# Minibinder recognition of a DUF2007 domain-containing protein

The target is a DUF2007 domain-containing protein from a candidate division NC10 bacterium, or possibly one domain of it.

Target sequence: MGFRDAYVTYDELHAERIRQVLEGAGIPCRLRSMRVAGYVGLNFGPLGEIRVLVPPPYAAKARRLIAQAMADGVLWRCGAPVEAG

Its site combines a helix face, a strand edge and nearby loops, which meet a 73-residue minibinder.

Starting design: HHPKIKVTFSIRPDPMNKDELVVLGRVEIETEDGEPYIAVIVKTFKVSDDIIEPMKEVFEKALKVIEEVLEQQ

Modelled complex:
């Protein structure tokens, strides 16, 4: 079983807060640095350095939870979600 | 022989709570066949509180992450 990108952010505190929200909802979560070759359509440089990864079955739920946490003021706005494509 | 490890510590304001600071430890570990693994350790504390205990806690947790990685060598 693997992990896939669900969110990308430039701020490591933001990434860890996202991970805590997801783990609190029962979604396993890992953080990884940005992979340059071909996985992200834009060059984030220092601004988009951290990927938030979840198991594929949780990807849609993770994106919804992150968006809801931002809408509720639990998280500040930073980074961008990674769609299935 | 050991993996390439980078550790960074910082203290910064908490964007969500004006009266709090965050001690943040970032442990980045380069793996042979994968992208760098990152562990981020955080401890939030009030600006009025002593800074040393949160720093010690984050430092010790960062060392534990490193020890676990090295034990798997």
């Amino acid at each position: 079983m693997g992990f896939r990108d669900a969110y990308v952010t430039y701020d490591e505190l933001h990434a860890e807060r996202i991970r805590q929200v997801l783990e609190g909802a029962g979604i396993p979560c890992r953080l990884r640095s940005m992979r340059v070759a071909g996985y992200v359509g834009l060059n984030f440089g220092p601004l988009g350095e951290i990927r938030v990864l979840v198991p594929p079955p949780y990807a849609a739920k993770a994106r919804r939870l992150i968006a809801q946490a931002m809408a509720d003021g639990v998280l500040w706005r930073c980074g961008a979600p990674v769609e299935a494509g | 022989h050991h993996p390439k490890i980078k550790v960074t510590f910082s203290i910064r304001p908490d964007p969500m709570n004006k009266d709090e600071l965050v001690v943040l430890g970032r442990v980045e570990i380069e793996t042979e066949d994968g992208e760098p693994y990152i562990a981020v350790i955080v401890k939030t504390f009030k600006v009025s509180d002593d800074i040393i205990e949160p720093m010690k806690e984050v430092f010790e947790k960062a060392l534990k992450v490193i020890e676990e990685v090295l034990e798997q060598q």

At the start, binder I38 hydrogen-bonds backbone to backbone with L31 on the target strand, while binder V22, L24, V40 and V42 cover the target helix around E12, L13 and E16. All structures and binding effects here are computed, and would need experiments to confirm them.

## D14R and L24M

With D14R and L24M, predicted binding goes down sharply. Binder loop residue D14 originally pairs with target R17, and L24, on strand 2, rests on target E12 and L13. The variant cannot be placed reliably, so repulsion between the two arginines is only a plausible cause. The starting design remains the running best.

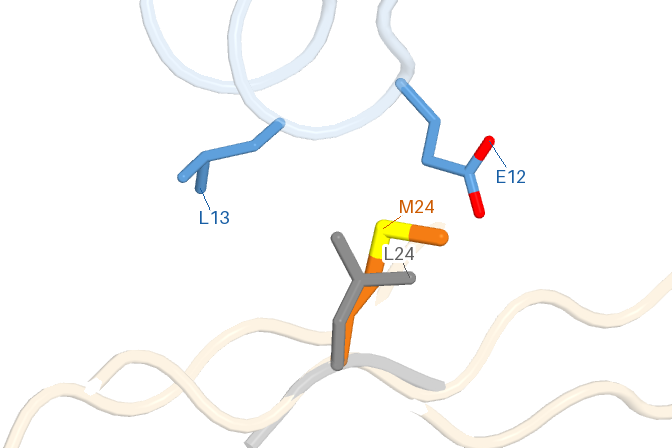
L24M overlaid on the earlier pose near target E12 and L13, with the old side chain gray, the new one orange and target residues blue. Each close-up shows one of several predicted models, with close polar atoms joined by dashes; the text follows the consensus of the predictions, so the two can differ.

## M16Q and Y37W

M16Q and Y37W are predicted to make the design bind better. Binder loop residue 16 keeps its contact with target W76 and trades other packing for hydrogen bonds to target R17 and the V74 backbone, which may reward an amide. On strand 3, binder W37 only grazes the target, as tyrosine does. Both edits carry forward.

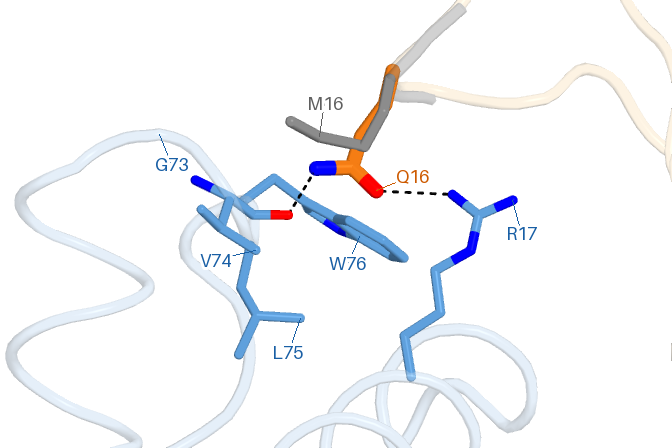
M16Q beside target R17, G73, V74, L75 and W76.

## R12L and E35Q

The R12L, E35Q variant behaves as a compromised binder in the prediction. On binder strand 1, leucine loses the salt bridge to target D11 and most contact with L13. On strand 3, glutamine keeps a backbone hydrogen bond to target R32 but loses the bridge to R51. Either loss could matter, and neither edit is kept.

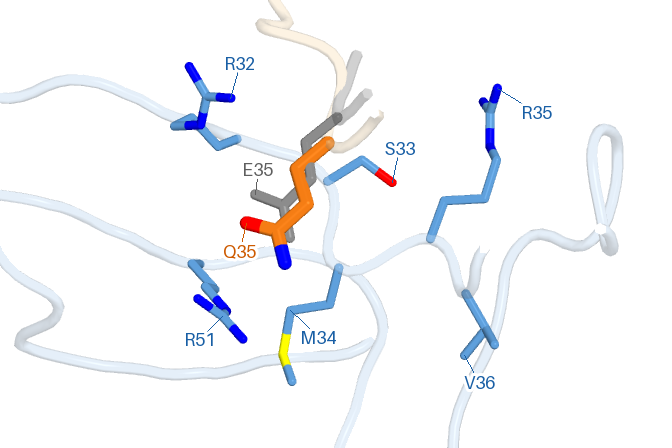
E35Q with target R32, S33, R35 and R51.

## P36I and V40I

For predicted binding, P36I and V40I are beneficial. On binder strand 3, I36 keeps the backbone pairing with target S33 and adds packing against R35, while binder I40 reaches target L31. Binder G34 also gains a backbone hydrogen bond with target A37. Isoleucine favors strands and may help this one fit the target's edge. Both edits join the running best.

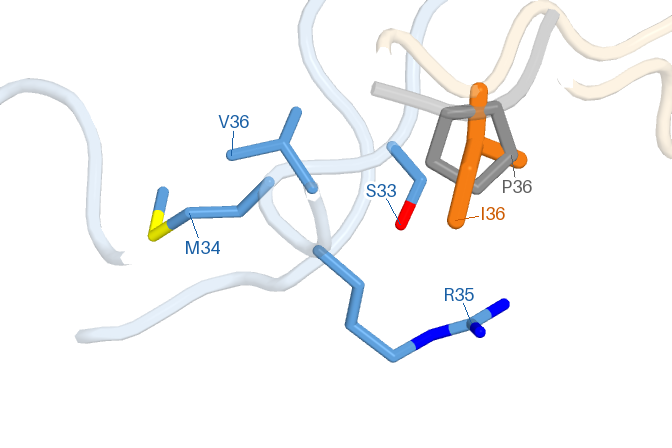
P36I along target S33, M34, R35 and V36.

## P13K and K18P

In the P13K, K18P variant, the modelled interaction is essentially preserved. These binder positions, in strand 1 and the following loop, make no lasting contact with the target before or after. Neither edit is retained.

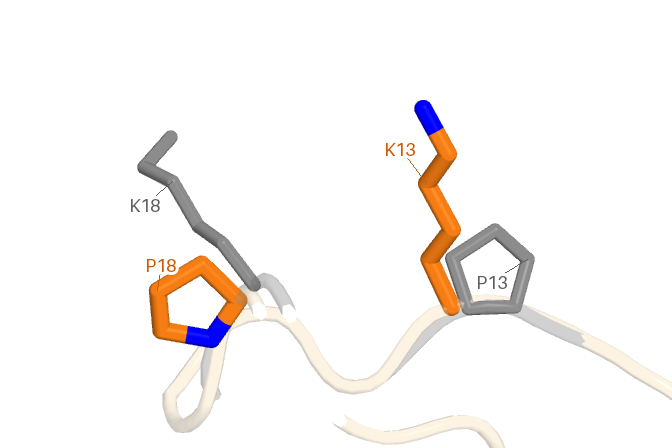
P13K and K18P, with no target residue near enough to draw.

## K18P and I66V

With K18P and I66V, predicted binding stays about level. Position 66 in the binder's helix, like loop position 18, does not steadily engage the target with either side chain. The running best is unchanged.

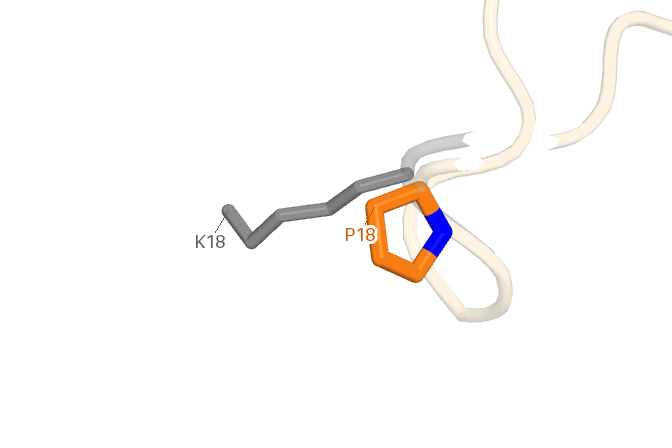
K18P, with no target residue within drawing range.

## L24M and E28Q

L24M and E28Q are expected to make the design bind worse. On binder strand 2, methionine still lies against target E12 and L13, but neutral Q28 gives up a salt bridge to target R35. The links from binder G34 to target A37 and binder E35 to target R32 also disappear, although binder W37 gains target L53. Lost polar contacts may explain the decline, and both edits are dropped.

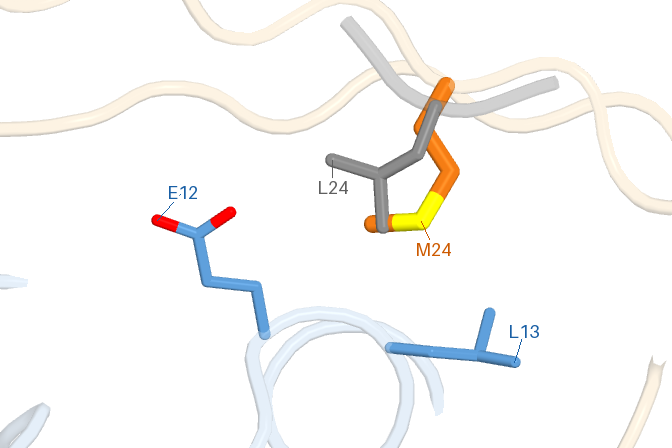
L24M against target E12 and L13.

## G34K and I40F

The G34K, I40F variant is modelled as roughly equivalent to the running best. Binder K34 keeps the backbone bond to target A37 and adds packing there, while binder F40 extends to target I50. The extra contacts bring no evident gain, and the edits are set aside.

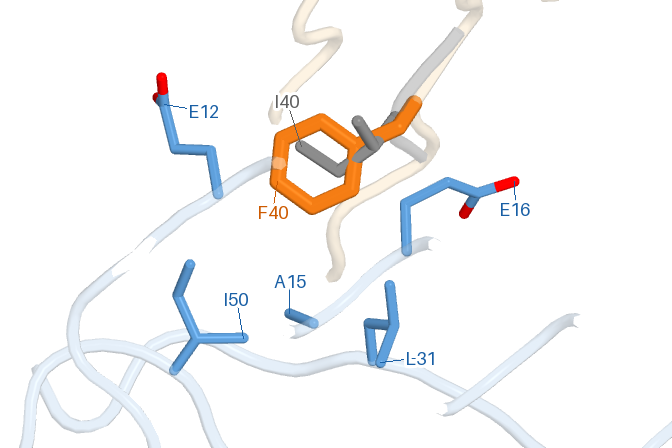
I40F among target E12, A15, E16, L31 and I50.

## I38M and I40S

For predicted binding, I38M and I40S are very harmful. In the running best, binder I38 contacts target L31, R32, S33 and I50, and binder I40 spans target E12, E16 and L31. No dependable complex emerges for the variant. Flexible methionine and small, polar serine may undermine this central packing, so both isoleucines stay.

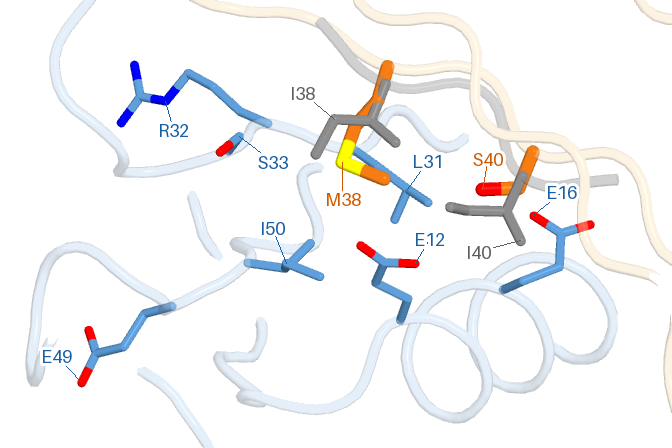
I38M and I40S near target E12, E16, L31, R32, S33 and I50.

## E35A and V42T

In the E35A, V42T variant, the computed interaction is strengthened. On binder strand 3, alanine gives up the salt bridge that E35 by now makes with target R32, and threonine keeps target L13 but loses E16. These losses do not explain the gain. Binder I36 and W37 newly reach target V36 and L53, respectively, so the strand may settle better. This design becomes the running best.

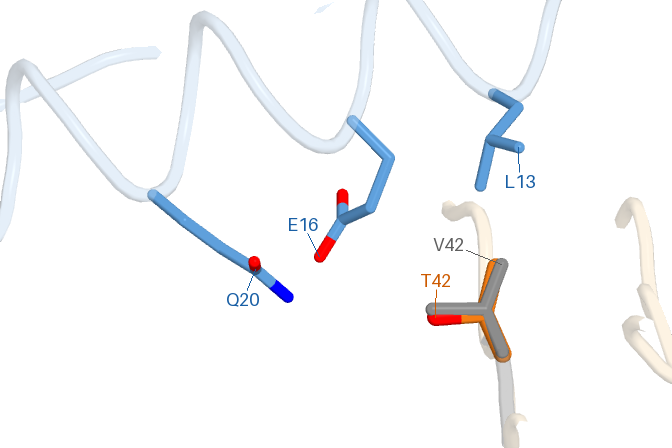
V42T beside target L13, E16 and Q20.

## W37Q and I40R

With W37Q and I40R, predicted binding falls steeply. The edits replace a binder ring lying across target R30, R32 and L53, and an isoleucine reaching target L31. The variant has no trustworthy placement. Lost aromatic surface or a buried charge could be responsible, despite the target glutamates nearby. Neither edit is kept.

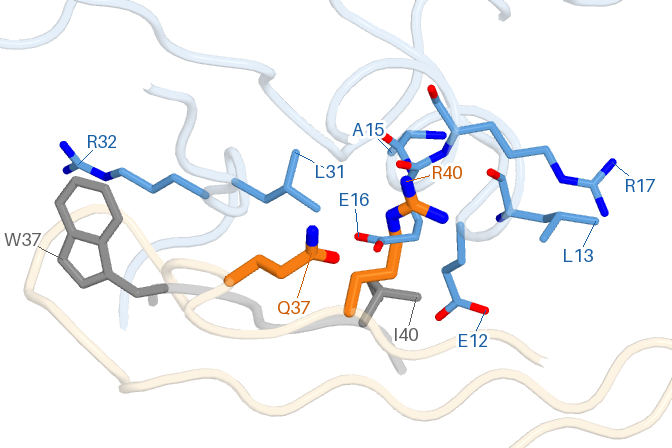
I40R and W37Q overlaid on the earlier pose near target E12, E16, L31 and R32.

## P15M and R26Y

P15M and R26Y make the design bind far worse in the prediction. Binder loop residue 15 keeps target W76 but loses L13, as does binder T42 its own L13 contact. On strand 2, tyrosine still touches target E12 but cannot replace arginine's salt bridges to target E12 and E49. This acidic pair probably favors a positive partner. Both edits are discarded.

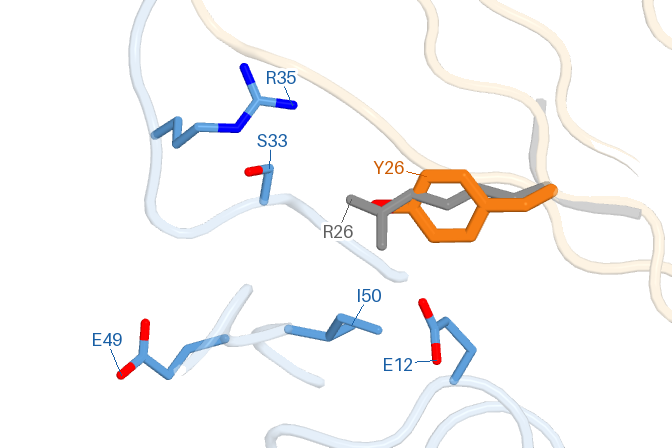
R26Y with target E12, S33, R35, E49 and I50.

## E28Q and E30I

The E28Q, E30I variant is modelled as a severely compromised binder. Both strand 2 positions disengage, 28 from target R35 and 30 from target A37. Binder R26 also loses its bridge to target E49, and binder G34 its bond to target A37, suggesting that this flank loosens. The running best stands.

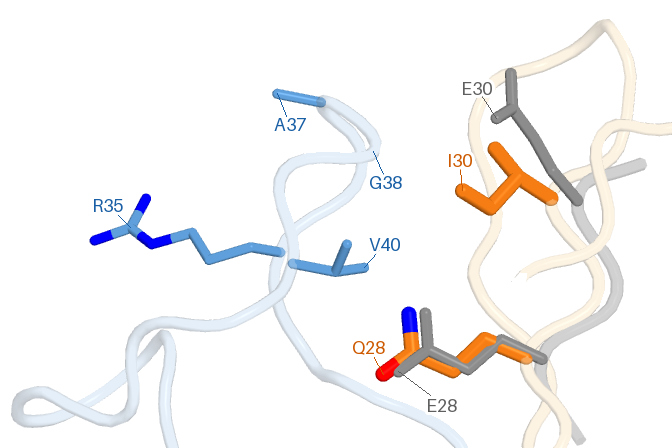
E28Q and E30I near target R35, A37, G38 and V40.

## L24I and I38K

For predicted binding, L24I and I38K are strongly detrimental. Binder I24, branched closer to the backbone than leucine, merely brushes target L13. Binder K38 keeps the backbone pairing and gains a salt bridge to target E12, but leaves R32 and S33. The bridges from binder R26 to target E49 and binder E28 to target R35 vanish, so the added charge may disturb the existing network. Neither edit carries forward.

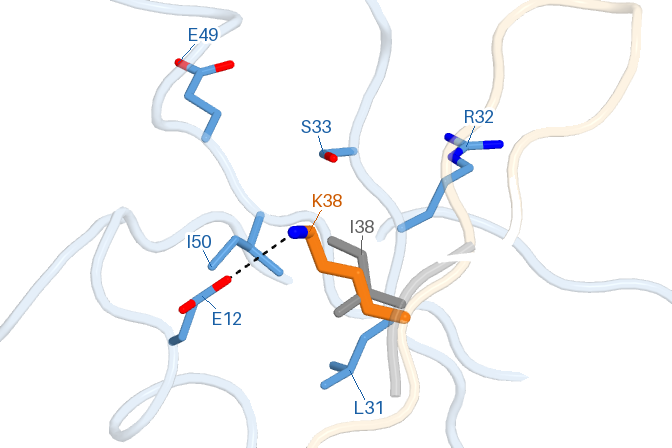
I38K among target E12, L31, R32, S33, E49 and I50.

## L24F and R26Y

In the L24F, R26Y variant, the predicted interaction is greatly weakened. Binder F24 retains contact with target E12 and L13, while binder Y26 again forfeits both salt bridges. A second large decline with R26Y points toward the arginine, though that edit is never tested alone. Both edits are dropped.

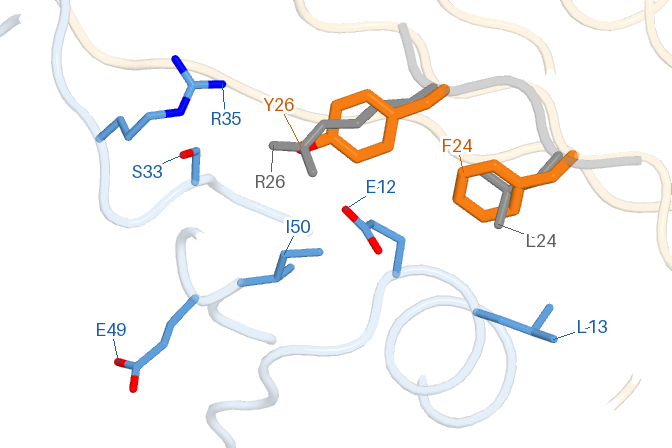
R26Y and L24F beside target E12, L13, R35 and E49.

## E30Q and I40E

With E30Q and I40E, computed binding drops far below the running best. Beforehand, binder E30 touches target A37, and binder I40 sits against target E12, E16 and L31. The new contacts are too uncertain to describe, but a carboxylate between two target glutamates would likely be repelled. Neither edit is adopted.

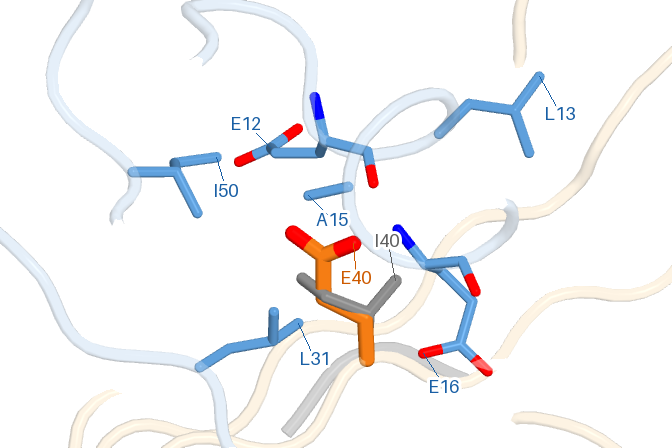
I40E overlaid on the earlier pose near target E12, E16, L31 and I50.

## The final design

The overall best carries M16Q, E35A, P36I, Y37W, V40I and V42T. It is predicted to bind far better than the start, with a confidently modelled interface.

Final sequence: HHPKIKVTFSIRPDPQNKDELVVLGRVEIETEDGAIWIAIITKTFKVSDDIIEPMKEVFEKALKVIEEVLEQQ

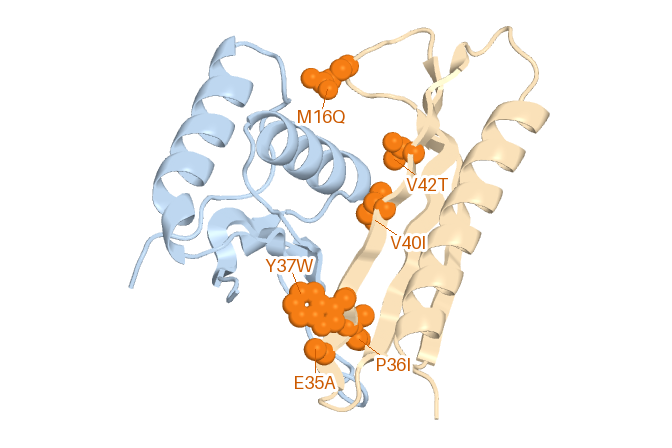
The final complex, with the target pale blue, the binder pale orange and side chains that differ from the start as orange spheres.

## What this target wants

The predictions favor a binder strand that pairs its backbone with target L31, S33 and A37 and offers nonpolar side chains at binder positions 36, 37, 38 and 40. Position 40 appears to tolerate phenylalanine as well as isoleucine, whereas designs with serine, arginine or glutamate there fare very poorly. Leucine is favored at binder position 24, against target L13, and glutamine appears to suit position 16, beside target R17 and V74.

Around this core, the predictions favor complementary charges: binder R12 with target D11, binder D14 with target R17, binder R26 with target E12 and E49, and binder E28 with target R35. They disfavor neutralizing or reversing these charges, or adding lysine at binder position 38, while binder E35 appears dispensable. Because every design changes two residues, each single-position preference remains an inference.